Fitting a nanobody to a cyanobacterial nucleotidyltransferase

How can a binder cover a mostly helical surface where greasy side chains lie beside charged ones? Burying hydrocarbon is generally favourable, but stripping water from a charge is costly unless a polar partner replaces it. This is the problem posed by a site on a nucleotidyltransferase from Cyanobacteriota.

The target sequence is: MSSRTWKLRVRDILIAIESIRQRTSGLTYEAFSKNETLVDSILYKYVVIGEAARQIPEEIQKLAPDVPWRLMNDIRNVIAHEYFQVRLDIVWQGIHEELPLLVEPLQHLLESEAED

The starting nanobody is: QVQLVESGGGLVQAGGSLRLSCAVSGRTVSEYTMGWFRQAPGKEREFVAGIFRSGRYTYVADSAKGRFTISRDNAKNSVYLQMDSLKPEDTALYYCAALSPGLFYDYPDEDDYDYWGQGTQVTVSS

Predicted starting complex, target first:
């Protein structure tokens, strides 16, 4: 996979994170959890993040070890097959407390000179 | 390398209180989701309480709800388990565990935790 291809996948993750932030900005948990269409759209963005992460080569993933690549790789299967296992309060805390922490390491990875 | 060292265990009378500590070294405690587990003789290890990396979200097993409280002190790089109203069935070896940040959709279970302490014994007499 060329360096341009995996960089596109990293950008896909960053775009999904920003979309999640925009769609949940200013909401309460109660408003979020009761809006089924919004919840579905956020969970779809989780799937996008997981699928994009899965397409990034392991040697590239190792350049950003603070990013939870293993957990990202698994999220697509959980949402597709074990939807009732998804706990919205935990997703909510992740949106506000975990996802923002991924932005800087992912941006630094885009600035990497590593090639496929 | 992150290392976890539990302390504060001991013998306590039923109805009493005990505070367990988990000292984190090598890394900063706020980098991890932290959990307490316990294992009584002849039983499987079970979850007791957890605190997410932010420090704002905690969760406690049903068997300990209302009696045990997990907390974190970033300045001391430590996690605590305050155990009140202790019962003989709380007798166990208590373990501290740590998990790197993640994209969570549920509470982490035992298999998700990557780093473990050696455990501290709590014995509750009748």

Every structure and binding outcome here is computed, not measured. Numbering runs sequentially along each chain, not by an antibody scheme. Each round makes substitutions in the best nanobody so far, the incumbent, within its binding loops CDR1, CDR2 and CDR3.

The starting nanobody has no reliable placement on the target, so its contacts are unknown. Does Tyr57Phe in CDR2, with Pro101Glu, Tyr105Gln and Asp106Gly in CDR3, affect binding? It seems to: predicted binding weakens, and the starting design stays. The variant's placement is also uncertain, so contacts offer no explanation.

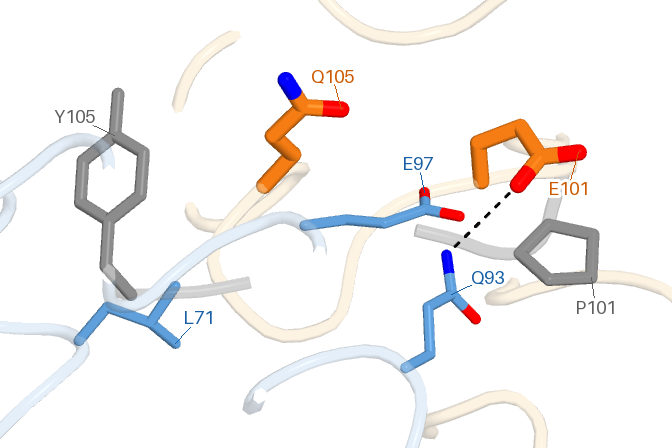
Tyr105Gln and Pro101Glu near target Leu71, Gln93 and Glu97, with the old binder laid onto the new pose; old side chains are gray, new ones orange and target residues blue. Only one of the repeated predictions is pictured each time, with dashes for its possible hydrogen bonds; the description keeps to bonds found in a majority of the models.

How would you describe the impact of Gly102Ser and Tyr107His, both in CDR3? Negative, the prediction suggests, and neither is kept. Again there are no dependable contacts to interpret.

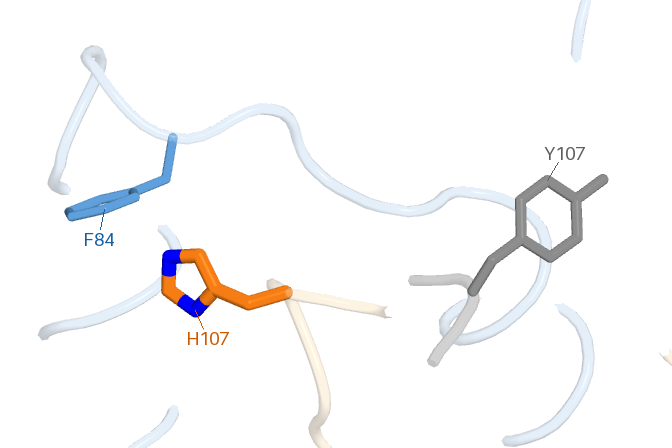
Tyr107His near target Phe84, with the old binder laid onto the new pose.

Does Phe52Ser in CDR2, with Pro101Phe, Phe104Leu and Pro108Glu in CDR3, weaken or strengthen the grip? The modelled grip strengthens, and this variant becomes the incumbent. A definite pose emerges, with Leu104 nestled among the target's Tyr46, Ile75, Val78, Ile79 and Val91, and Phe101 against its Pro68, Glu98 and Leu102. Ser52 hydrogen-bonds to target Glu97, while Glu108 grazes Arg87. Covering two hydrophobic patches and giving a carboxylate a hydroxyl partner plausibly helps, though no single substitution can be credited.

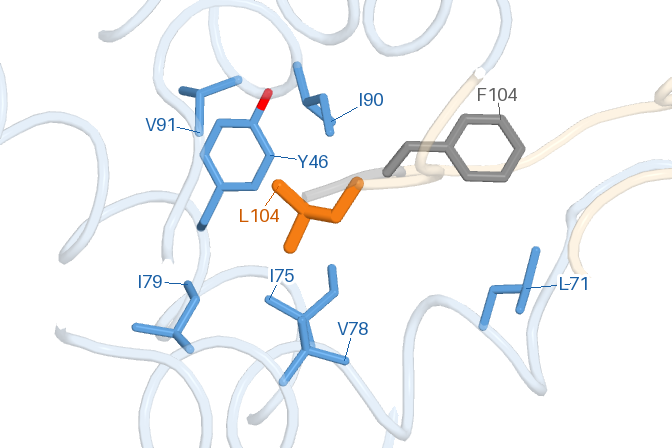
Phe104Leu among target Tyr46, Ile75, Val78, Ile79 and Val91.

In CDR2, Tyr57 rests on the target's Trp92, His96 and Glu97, and Tyr59 hydrogen-bonds to its Gln93. Would Tyr57Trp with Tyr59Phe mature affinity? No, predicted affinity erodes sharply, and the incumbent stands. The pose becomes uncertain, perhaps because phenylalanine lacks the bonding hydroxyl or tryptophan crowds the helix.

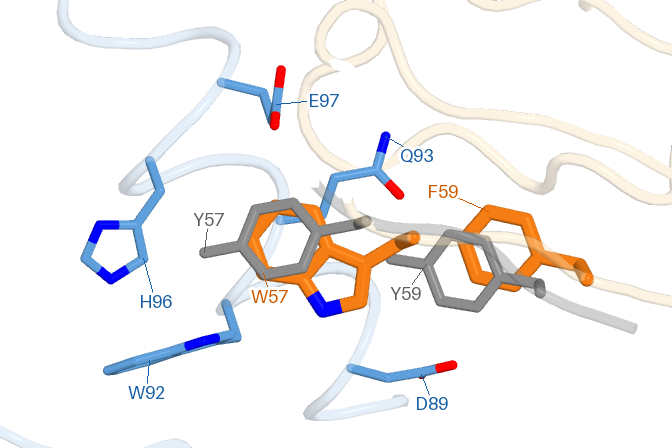
Tyr57Trp and Tyr59Phe beside target Trp92, Gln93, His96 and Glu97.

The binder's Ser54 hydrogen-bonds to target Glu97, Leu104 fills the hydrophobic patch, and Gly102 and Glu108 only brush the surface. What do Ser54Leu, Gly102Tyr, Leu104Phe and Glu108Asp do to binding? They greatly weaken it in the model and are dropped. No trustworthy pose remains. One hydrogen-bonding serine is gone and three side chains grow, so lost bonding and crowding are both plausible.

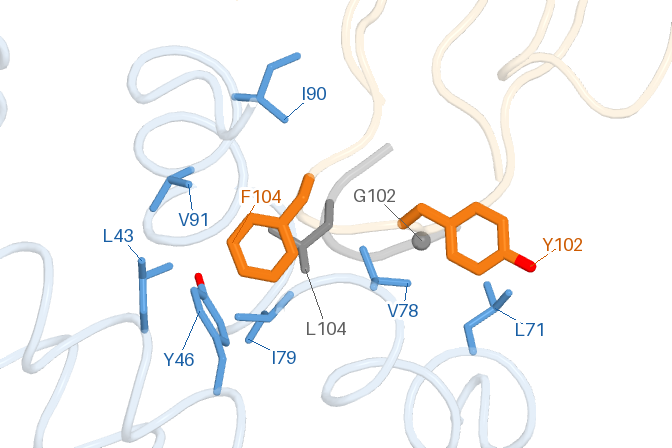
Leu104Phe and Gly102Tyr near target Tyr46, Leu71, Val78 and Ile79.

The binder's Leu103 lies against target Glu98 and Leu99, while Glu108 skims Arg87. Are Leu103Ile and Glu108Trp favourable? No, the pair is predicted to be unfavourable and is set aside. The pose is unresolved. Isoleucine's branch next to the backbone may fit poorly, but the bulky tryptophan could equally be responsible.

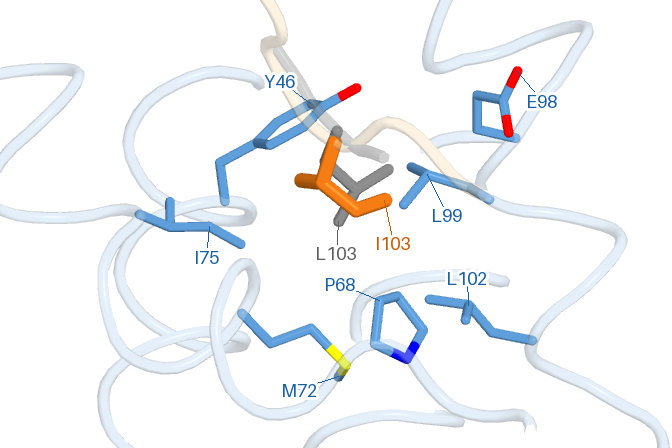
Leu103Ile among target Pro68, Met72, Glu98 and Leu99.

Do Tyr57Gly and Glu108Tyr, replacing the ring on target Trp92 and the acid near target Arg87, affect binding? Apparently so: computed binding falls steeply, and the incumbent remains. The variant cannot be placed reliably. Glycine offers no side chain for packing and may loosen CDR2, although its effect cannot be separated from the new tyrosine's.

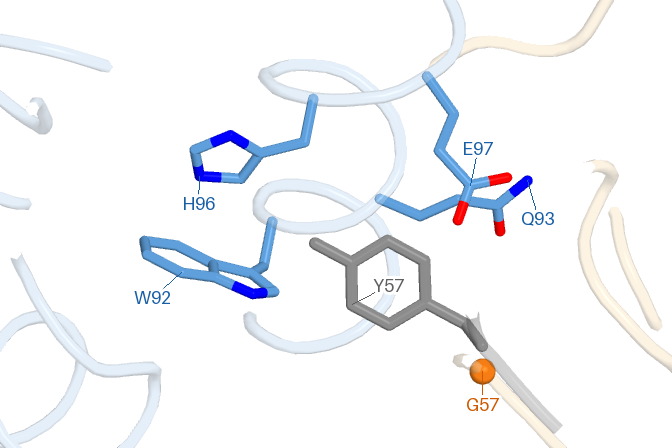
Tyr57Gly beside target Trp92, Gln93, His96 and Glu97.

In CDR3, Gly102 just reaches target Glu98, and Asp112 has no lasting contact. What is the impact of Gly102Ser with Asp112Arg? Strongly positive, by prediction, and both are carried forward. Ser102 hydrogen-bonds to Glu98 through side chain and backbone, while Arg112 merely grazes target Leu71. The binder's Leu103 now packs against Leu71 and makes a backbone hydrogen bond with Glu98, and its Tyr105 bonds to the Leu71 backbone, although its Arg53 loses a salt bridge to Glu98.

Better hydrogen bonding around that carboxylate is a likely reason, but the charge reversal may contribute. Gly102Ser also appeared in the unsuccessful second round, so any benefit seems to depend on the surrounding sequence.

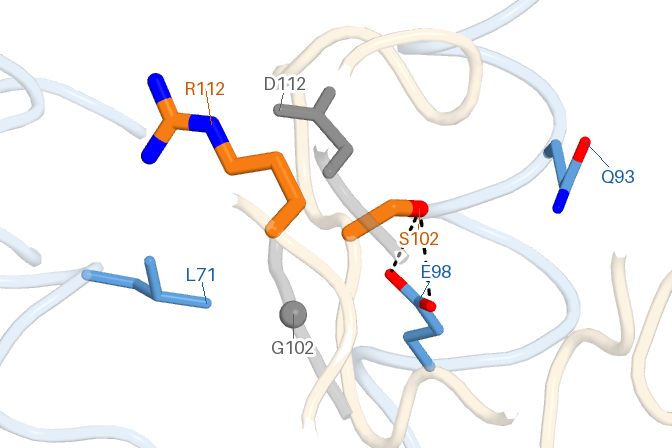
Gly102Ser and Asp112Arg with target Leu71, Gln93 and Glu98.

Thr33 in CDR1 lightly touches target Gln93 and Glu98, while the binder's Tyr57 now hydrogen-bonds to Trp92 and lies over Trp92, Gln93 and Glu97. Do Thr33Ile and Tyr57Lys loosen or tighten the grip? Neither: the predicted grip is essentially unchanged, and the incumbent stays. Ile33 grazes Glu98, and the binder's Lys57 and Arg56 form salt bridges to target Asp89 and Glu97, respectively. These gains may be offset by the loss of hydrogen bonds from its Ser52 and Tyr59 and a salt bridge from its Asp106.

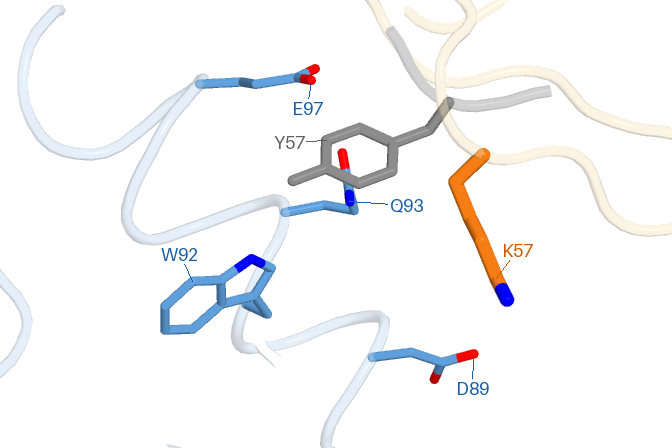
Tyr57Lys beside target Asp89, Trp92, Gln93 and Glu97.

The binder's Tyr59 bonds to target Gln93, and its Leu103 contacts Leu71 and Glu98. Would Tyr59Leu with Leu103Val count as affinity maturation? No, expected affinity drops heavily, and both are discarded. No clear pose survives. Leucine cannot supply tyrosine's hydrogen bond, and valine, like isoleucine earlier, branches close to the backbone; either could matter.

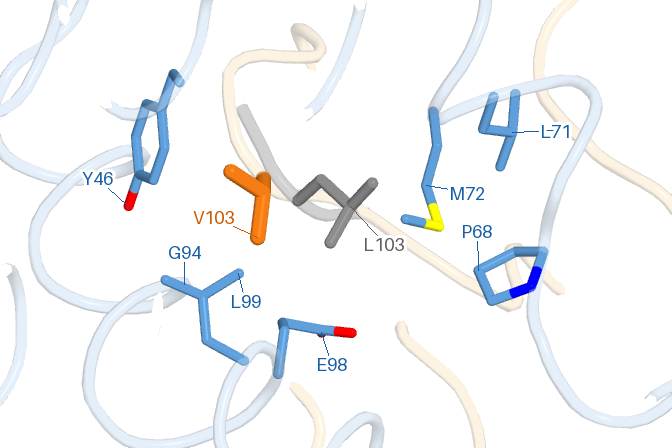
Leu103Val among target Pro68, Leu71, Met72, Glu98 and Leu99.

The binder's Ser52 and Arg53 hydrogen-bond to target Glu97, its Ser102 bonds to Glu98, and its Asp106 pairs with Arg87. What do Ser52Pro, Arg53Gly, Ser102Arg and Asp106His do to binding? They weaken predicted binding severely, leaving the incumbent in place. The pose is indeterminate, probably because several well-matched polar groups disappear at once.

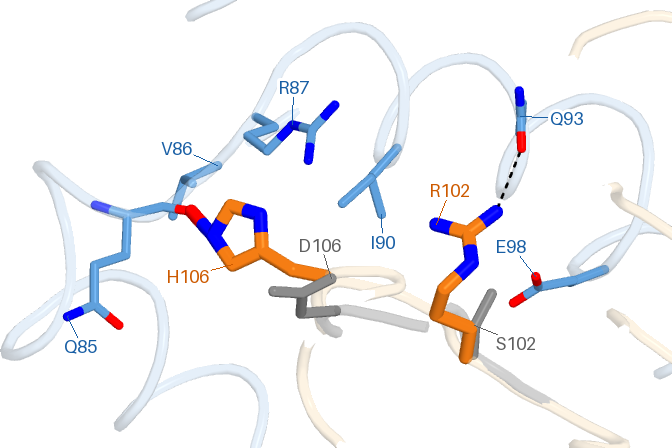
Ser102Arg and Asp106His near target Arg87, Ile90, Gln93 and Glu98.

The binder's Arg53 and Ser54 hold target Glu97, its Leu103 leans on Leu71, and its Asp106 meets Arg87. Is the combination of Arg53Lys, Ser54Lys, Leu103Arg and Asp106Glu favourable? No, it is computed to be highly unfavourable and is not kept. Without a credible pose the cause is conjecture, but placing a charge where leucine met hydrocarbon could be costly, as could losing the serine hydroxyl.

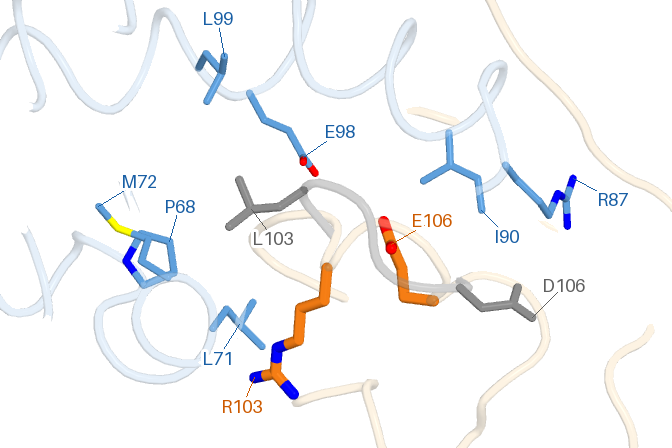
Leu103Arg and Asp106Glu near target Leu71, Arg87 and Glu98, with the variant laid onto the earlier design's pose.

Thr28 in CDR1 has no regular partner. In CDR3, Phe101 covers the target's Pro68 patch, Tyr105 bonds to the Leu71 backbone, and Tyr107 bonds to Arg87 while resting on Ile90. Do Thr28Ser, Phe101Tyr, Tyr105Phe and Tyr107Val affect binding? They don't appear to in the model, so the incumbent is retained. Ser28 stays out of contact, Tyr101 and Val107 keep similar packing, and Phe105 spreads over target Leu71, Asp74, Ile75 and Val78. Added packing, including some from the binder's Tyr59, may compensate for the lost hydrogen bonds.

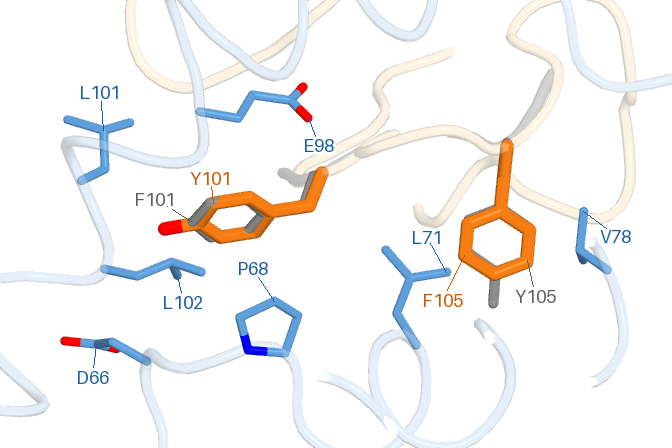
Phe101Tyr and Tyr105Phe with target Pro68, Leu71, Val78 and Leu102.

In CDR3, Ser100 scarcely meets target Glu98, and Tyr107 still contacts Arg87 and Ile90. How would you judge Ser100Arg with Tyr107Ile? Positive, according to the prediction, and this becomes the incumbent. Arg100 forms a salt bridge with target Asp66. Ile107 keeps the Ile90 contact without the Arg87 bond, and the binder's Tyr59 gains packing on Asp89 and Ile90 while its Tyr57 loses the bond to Trp92. Similar shifts accompanied valine at 107 without a net gain, which points toward the new salt bridge without isolating it.

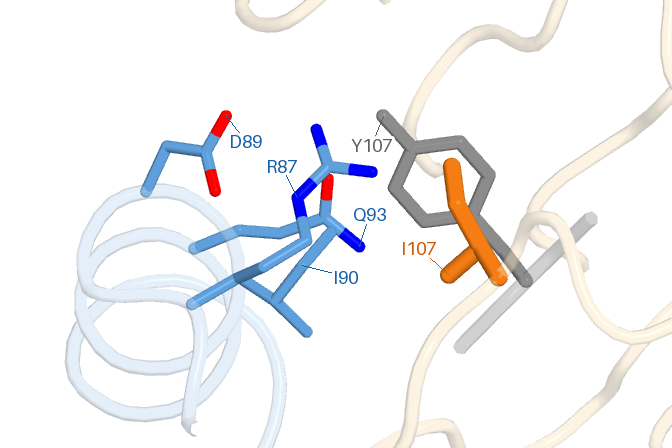
Tyr107Ile beside target Arg87, Asp89, Ile90 and Gln93.

Arg56 in CDR2 brushes target Glu97, while Phe101, Tyr105 and Ile107 sit against the target's Pro68, Leu71 and Ile90, respectively. Do Arg56Lys, Phe101Tyr, Tyr105His and Ile107Val weaken or strengthen the grip? They weaken the predicted grip greatly and are dropped. Lys56 and Val107 keep the old contacts, Tyr101 bonds to the backbone of target Asp66, and His105 bonds to Asp74 instead of Leu71. The binder's Leu104 loses touch with Ile75. Tyr101 and Val107 were tolerated earlier, casting suspicion on histidine or lysine, but these modest contact changes do not explain so large a loss.

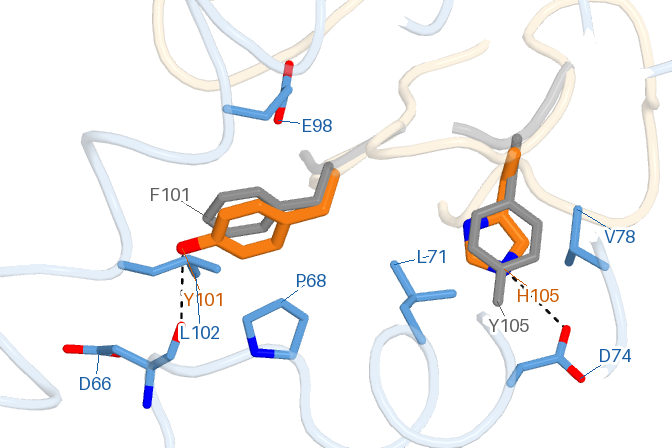
Phe101Tyr and Tyr105His near target Asp66, Pro68, Leu71 and Asp74.

The best design is therefore the one from round fourteen, predicted to bind far better than the start and with a confidently modelled interface. It carries Phe52Ser, Ser100Arg, Pro101Phe, Gly102Ser, Phe104Leu, Tyr107Ile, Pro108Glu and Asp112Arg.

Its sequence is: QVQLVESGGGLVQAGGSLRLSCAVSGRTVSEYTMGWFRQAPGKEREFVAGISRSGRYTYVADSAKGRFTISRDNAKNSVYLQMDSLKPEDTALYYCAALRFSLLYDIEDEDRYDYWGQGTQVTVSS

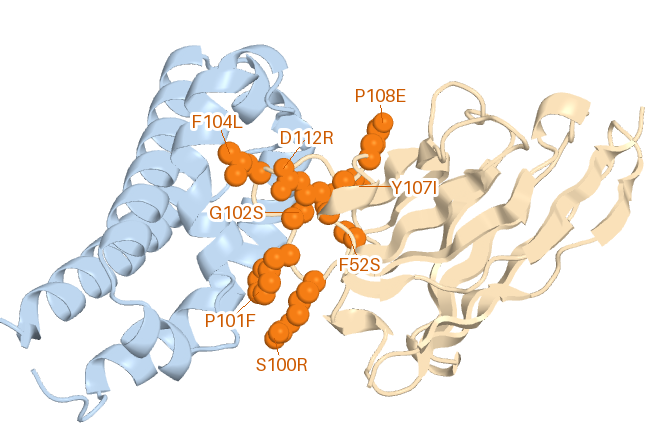
The final complex, with the target pale blue, the binder pale orange and side chains that differ from the start as orange spheres.

What, then, does this target want? The predictions favour a hydrophobic centre in CDR3: an aromatic ring at 101 against target Pro68 and Leu102, leucine at 103 against Leu71, leucine at 104 among Tyr46, Ile75 and Ile79, tyrosine or phenylalanine at 105 over Leu71 and Val78, and a nonpolar side chain at 107 on Ile90.

Around that centre they favour small hydrogen-bond donors, with binder serines 52 and 54 serving target Glu97 and serine 102 serving Glu98. Binder tyrosines 57 and 59 cover the surface around target Gln93. Complementary charges complete the interface, with the binder's Arg100 facing target Asp66 and its Asp106 and Glu108 facing target Arg87.

The predictions disfavour combinations that replace those serines with bulky residues, change either central leucine, or remove the hydroxyl at binder position 59. Because every substitution came with others, these preferences remain inferences from groups of changes.